# Reading a nanobody interface with an L,D-transpeptidase domain

The starting design was a 122-residue nanobody (VHH) modelled against an L,D-transpeptidase catalytic domain-containing protein from Bacillota.

Target sequence: MNPIPQRKIMIRRSSRQIELYDGNQLLACYPCAVGKNATPTPLGNYAVSTKVINPGGAFGTRWLGLSLPDYGIHGTNKPSSIGTQASLGCIRMHNHHVEALYNQVGVGTPVVITE

Starting nanobody: EVQLVESGGGVVQPGRSLRLSCAASGFRVAVGTMHWVRQAPGKGLEWIGNIWMSGRTNYNPSLKSLVTISRDDSTNTLYLQMNSLRAEDTAIYYCAREYGDGKFLSGYFDYWGKGTLVTVSS

Predicted complex (target, then binder):
Amino acid sequence: MNPIPQRKIMIRRSSRQIELYDGNQLLACYPCAVGKNATPTPLGNYAVSTKVINPGGAFGTRWLGLSLPDYGIHGTNKPSSIGTQASLGCIRMHNHHVEALYNQVGVGTPVVITE
Amino acid sequence: EVQLVESGGGVVQPGRSLRLSCAASGFRVAVGTMHWVRQAPGKGLEWIGNIWMSGRTNYNPSLKSLVTISRDDSTNTLYLQMNSLRAEDTAIYYCAREYGDGKFLSGYFDYWGKGTLVTVSS
């Protein structure tokens, strides 16, 4: 059994970046969209709670639900929004980036959202 | 291609119960917010209720005691249970998906079903 217990997702709300770590080692960094000022992505410590392939529509090709109800990291059908404050609170990624992230994390993976 | 197909409608006697189904394809009902809406003859649309991706439900207060919304994620199907049916419940019933990516809903429905007719007649 290969343990991947030290993997962690860091979301940097102010810079609109998602970082994937294995322990202290940064494995990948992806641009993202976050919530608008009126509907902000909530800071905090969460975990991946669900994983869905092909959620469809505005959610693009993958969904990684957070332990915070109704929030997740997902793909998009509006790739021009990536890098901006465009959502109603979820974290959007380019579809090929969220597909890569999806394959590297599991339910229970820590997700920390900071500035 | 996104499709929503309602079924389970038909003629029922007053006082009976009925369960409607909404089979979805092209997206997952577990992601996003789903709604039931109805339109009685000669009237506008009436919102029945919704179910959030968390499973939380909200209902039109005038219907709250008579309806239950549920969903089966494994079959990608939304349900509406209606109890103690009355003549005024005669309507075309639609399921719809609301666009939104977060806890804050847009108020805009981007996918609609074709509807299923329920006729409550004595």

Numbering runs sequentially along each chain rather than by an antibody scheme. All three binding loops met the target: CDR1 lay against its Val52, Pro55, Phe59 and Trp63, CDR2 gathered around its Asp70, and CDR3 reached its Ser87 to Cys90 loop and Arg92.

Each candidate was made from, and compared with, the best design so far, called the current lead. All structures and binding effects here are computed and would need testing in the laboratory.

## R28F and M53H

The binder's Arg28 rested on target Val52 and Pro55, sharing a backbone hydrogen bond with the proline, while its Met53 lay against target Trp63 and Asp70. Introducing R28F and M53H decreased predicted affinity. No reliable pose emerged, and the two changes cannot be judged separately.

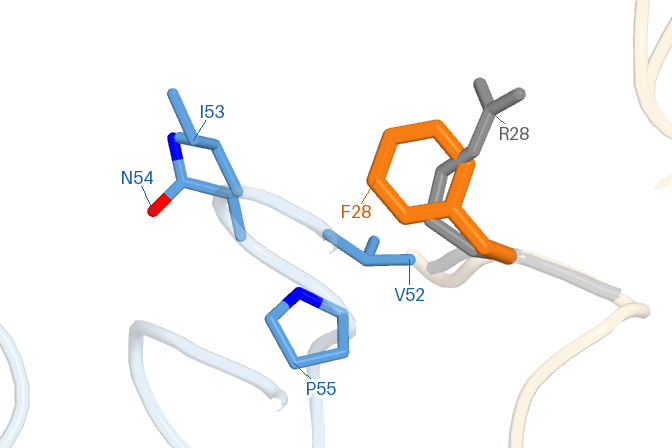
R28F beside target Val52 to Pro55, with the old side chain gray, the new one orange and target residues blue. Each close-up shows one of several predicted models, with close polar atoms joined by dashes; only those that persist from model to model count as bonds in the text.

## G32Y

Gly32 in CDR1 only grazed target Phe59. The G32Y variant was predicted to be a weaker binder than the current lead. Its placement was uncertain, but there may be too little room here for an aromatic ring.

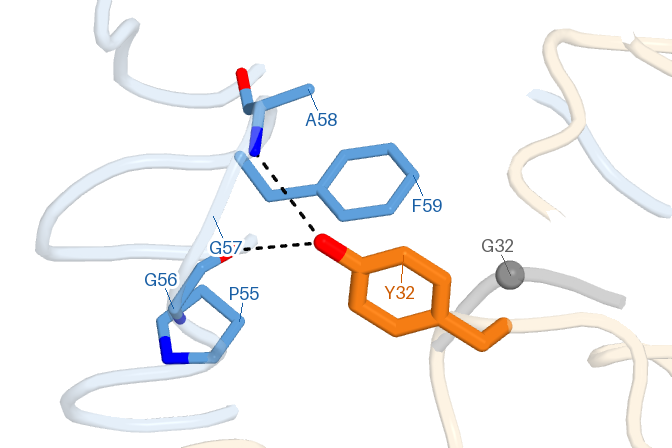
G32Y beside target Pro55 to Phe59.

## S106V

Ser106 in CDR3 made marginal contact with target Leu88. By prediction, S106V may well bind as tightly as the current lead, and it was not kept. The valine settled against Leu88, binder Tyr99 gained a hydrogen bond to target Lys78, and binder Asp101 met target Phe59. Extra contacts need not mean better binding.

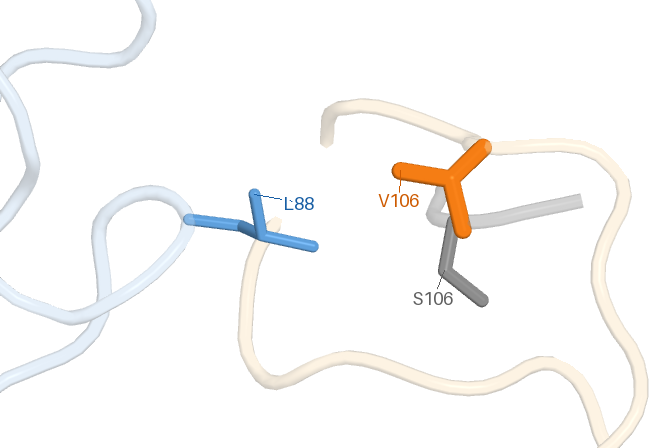
S106V beside target Leu88.

## D101N

Asp101 in CDR3 touched target His74, Ser87 and Cys90, hydrogen-bonded to the backbone of Leu88 through Cys90, and formed a salt bridge with Arg92. The D101N variant was predicted to associate far less readily than the current lead. It could not be placed confidently. Asparagine is similar in size but neutral, which suggests that the negative charge mattered.

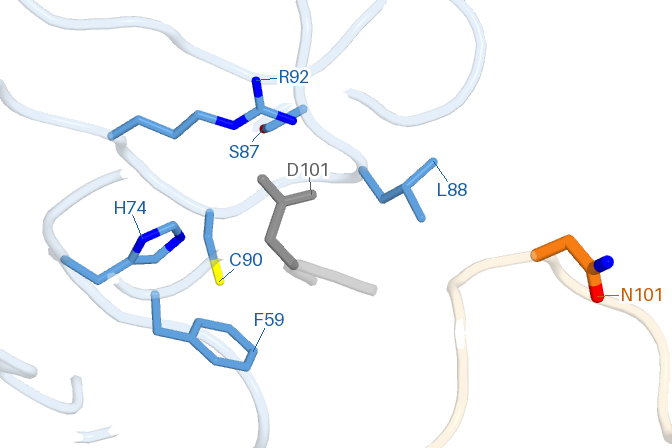
D101N overlaid on the lead's pose, near target His74, Leu88, Cys90 and Arg92.

## G100Y

Gly100 in CDR3 brushed target Phe59 and Leu88. Introducing G100Y greatly decreased computed affinity. No dependable pose was found, though so large a ring might crowd the site and displace the binder's neighboring Asp101.

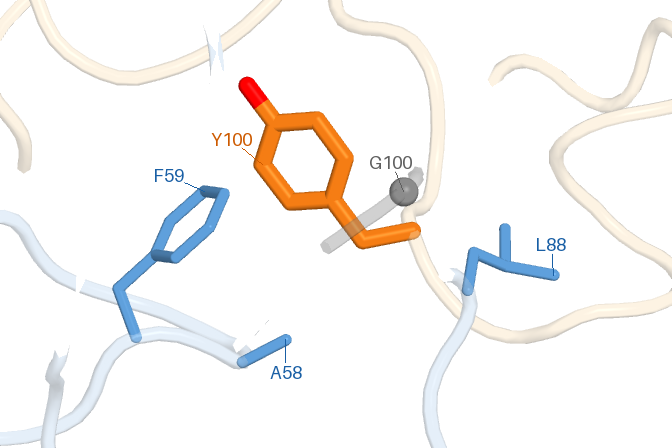
G100Y overlaid on the lead's pose, near target Ala58, Phe59 and Leu88.

## M53Y and S54R

In CDR2, Met53 leaned on target Trp63 and Asp70, and Ser54 hydrogen-bonded to that same aspartate. The variant with M53Y and S54R was a far weaker predicted binder than the current lead. Its contacts were unresolved. Both changes added bulk, and either could have disturbed the fit.

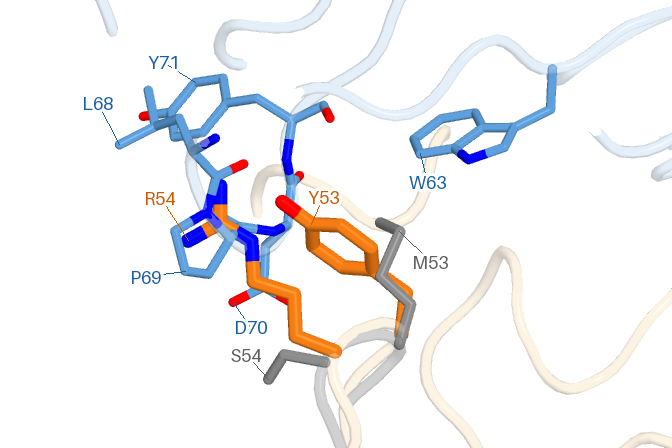
M53Y and S54R overlaid on the lead's pose, near target Trp63, Asp70 and Tyr71.

## R97V

Arg97 in CDR3 lay against target Phe59. Taken alone, R97V was expected to bind less tightly than the current lead. The modelling gave no trustworthy pose, but a short valine probably could not reach the ring as arginine did.

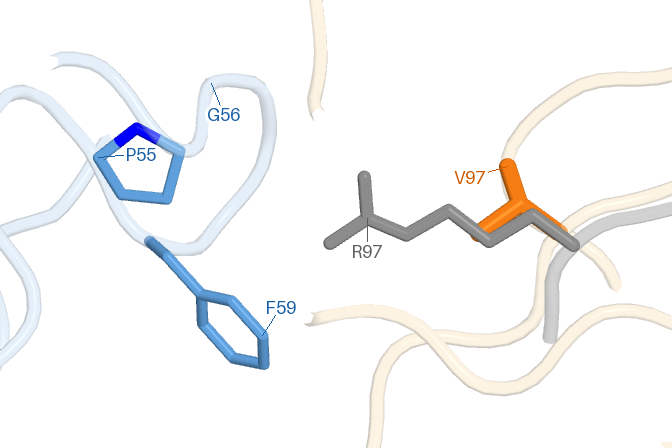
R97V beside target Pro55, Gly56 and Phe59.

## R28K and K103T

The binder's Arg28 contacted target Val52 and Pro55, and its Lys103 rested on target Tyr71. With R28K and K103T, the nanobody was predicted to associate less readily. Its position was unclear. Shortening Lys103 may have cost the contact with tyrosine, but neither change was tested alone.

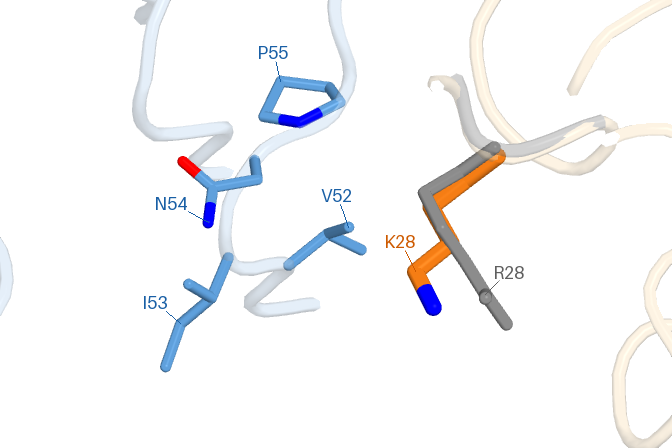
R28K beside target Val52 to Pro55.

## Y99L and D101W

In CDR3, Tyr99 sat against target Ala58, while Asp101 engaged the target's Ser87 to Cys90 loop and Arg92. Introducing Y99L and D101W sharply decreased predicted affinity. No convincing pose remained. Losing the charge again is a plausible cause, given D101N, although tryptophan's bulk or the leucine could have contributed.

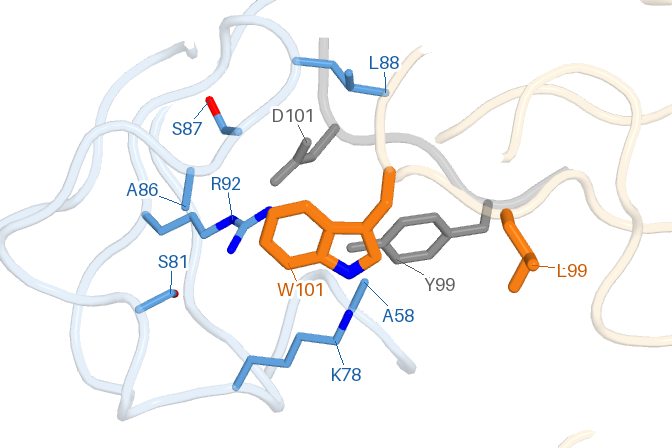
Y99L and D101W overlaid on the lead's pose, near target Ala58, Lys78, Leu88 and Arg92.

## F27L and G102K

The binder's Phe27 skimmed target Pro55 and Gly56, and its Gly102 lightly touched target Asp70 and Leu88 through Cys90. The variant with F27L and G102K was modelled as a weaker binder than the current lead. Without a reliable pose, these faint contacts do not explain the loss.

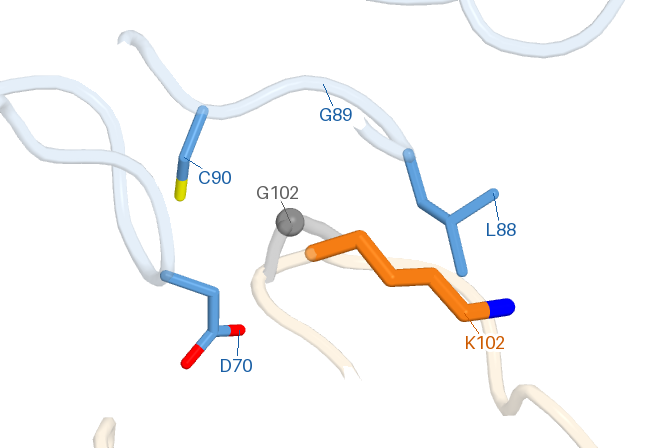
G102K beside target Asp70 and Leu88 to Cys90.

## V31T

Val31 in CDR1 nestled among target Val52, Pro55, Phe59 and Trp63. On its own, V31T was expected to bind far less tightly than the current lead. Its pose was uncertain. Threonine nearly matches valine in shape but swaps a methyl for a hydroxyl, so the likely cost was burying a polar group in a hydrophobic patch.

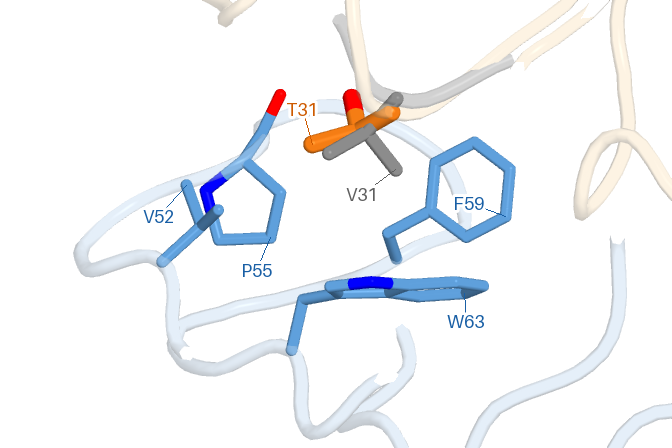
V31T overlaid on the lead's pose, among target Val52, Pro55, Phe59 and Trp63.

## S54R

The binder's Ser54, hydrogen-bonded to target Asp70, was now changed with binder Met53 left intact. The S54R variant was predicted to associate far less readily than the current lead. It had no well-defined pose. This change alone could thus account for the earlier CDR2 pair's loss. Although arginine complements aspartate in charge, it was probably too long to reproduce serine's close hydrogen bonding.

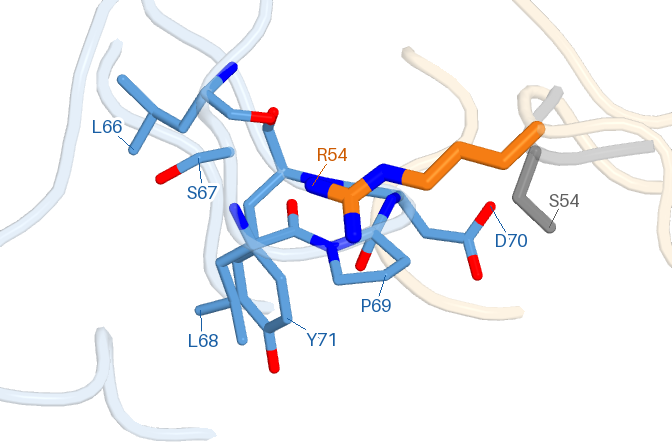
S54R overlaid on the lead's pose, near target Leu66 to Tyr71.

## F104Y

Phe104 in CDR3 lay against target Thr39 and Leu88. Introducing F104Y increased predicted affinity, and this candidate became the current lead. Tyrosine kept both contacts, while binder Phe27 settled onto target Gly56 and binder Asp101 onto target Phe59. The hydroxyl showed no hydrogen bond to the target, so the benefit may have come from a subtle shift in seating.

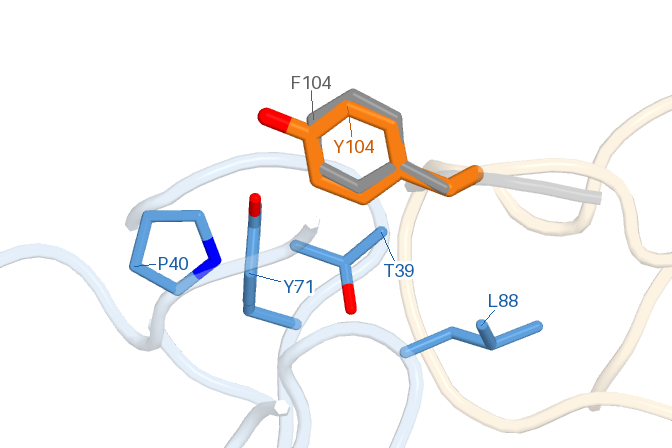
F104Y beside target Thr39, Pro40, Tyr71 and Leu88.

## Y99M

In the new lead, the binder's Tyr99 contacted target Ala58 and Lys78. The Y99M variant was a weaker predicted binder and was set aside. Methionine lost Ala58 and scarcely reached Lys78, although binder Arg97 gained a hydrogen bond to the backbone of target Pro55. A broad, rigid ring probably covered this surface better than a flexible chain.

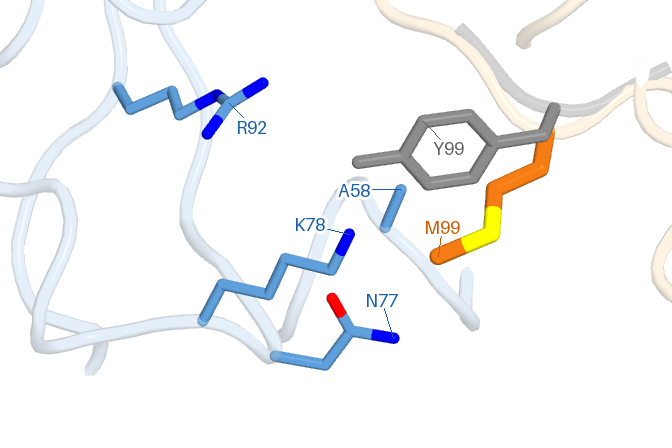
Y99M beside target Ala58, Asn77, Lys78 and Arg92.

## R28A and V29I

In CDR1, Arg28 still lay on target Val52 and Pro55, while Val29 had no consistent target contact. Taken together, R28A and V29I were expected to tighten binding, and both joined F104Y in the current lead.

Ala28 gave up the arginine's packing, and its backbone hydrogen bond moved from target Pro55 to Asn54, which also bonded to binder Gly26. Binder Arg97 bonded to the backbone of target Pro55, and binder Tyr99 met target Phe59. Meanwhile binder Phe27 left target Gly56, and binder Asp101 left target Phe59 and His74. CDR1 seems to have reseated, but neither change can be credited alone.

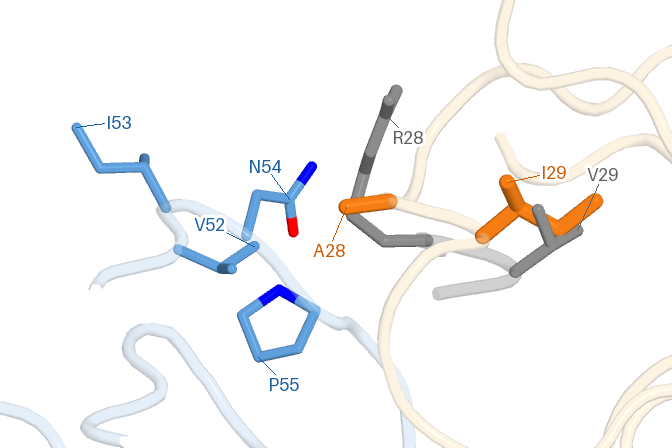
R28A and V29I with target Val52 to Pro55.

## G100T

The binder's Gly100 now grazed only target Phe59. The G100T variant was predicted to associate more readily than the current lead and was kept. Threonine itself still hardly touched Phe59. Relative to the lead's model, binder Asp101 gained contact with target Ser87 and the Arg92 salt bridge while losing packing against Gly89 and Cys90, and binder Tyr99 lost a hydrogen bond to Arg92. A small branched residue may have steadied the loop without the crowding suspected for tyrosine.

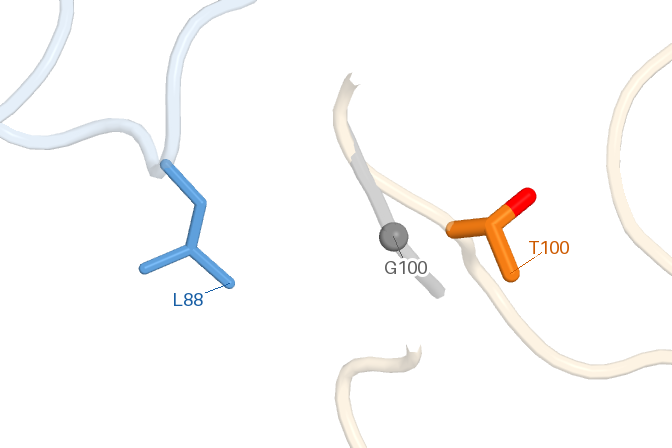
G100T beside target Leu88.

## The resulting design

The best design overall carried R28A, V29I, G100T and F104Y. Its predicted binding was far better than the start's, and its interface was modelled with moderate confidence.

Final nanobody: EVQLVESGGGVVQPGRSLRLSCAASGFAIAVGTMHWVRQAPGKGLEWIGNIWMSGRTNYNPSLKSLVTISRDDSTNTLYLQMNSLRAEDTAIYYCAREYTDGKYLSGYFDYWGKGTLVTVSS

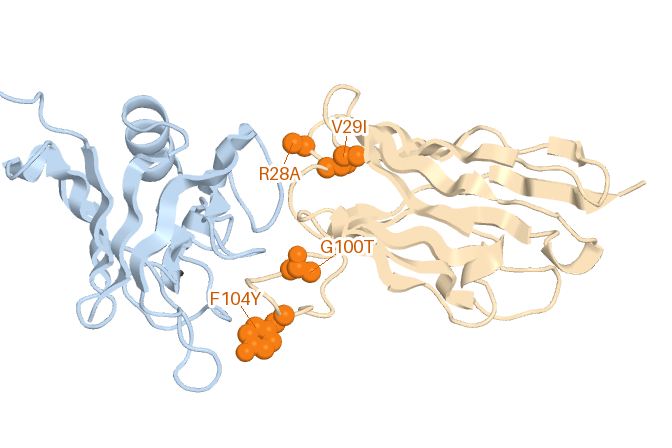
The whole final complex, with the target pale blue, the binder pale orange and side chains that differ from the start as orange spheres.

## What this target wants from a binder

The predictions favor a compact hydrophobic side chain at binder position 31, facing target Val52, Pro55, Phe59 and Trp63, and an aspartate at 101, engaging target Arg92 and the Leu88 to Cys90 backbone. Even substitutes of nearly identical shape were very costly at both.

Around these anchors, they favor a CDR3 with arginine at 97 and tyrosine at 99 against target Phe59, threonine at 100, and tyrosine at 104 against target Thr39 and Leu88. In CDR1, Ala28 and Ile29 were favored as a pair. The binder's Trp52, Met53 and Arg56 remained around target Asp70, and its Lys103 on target Tyr71, though none was tested alone.

The predictions argue against polarity at binder position 31, loss of charge at 101, and bulky side chains at 32, 54 or 100.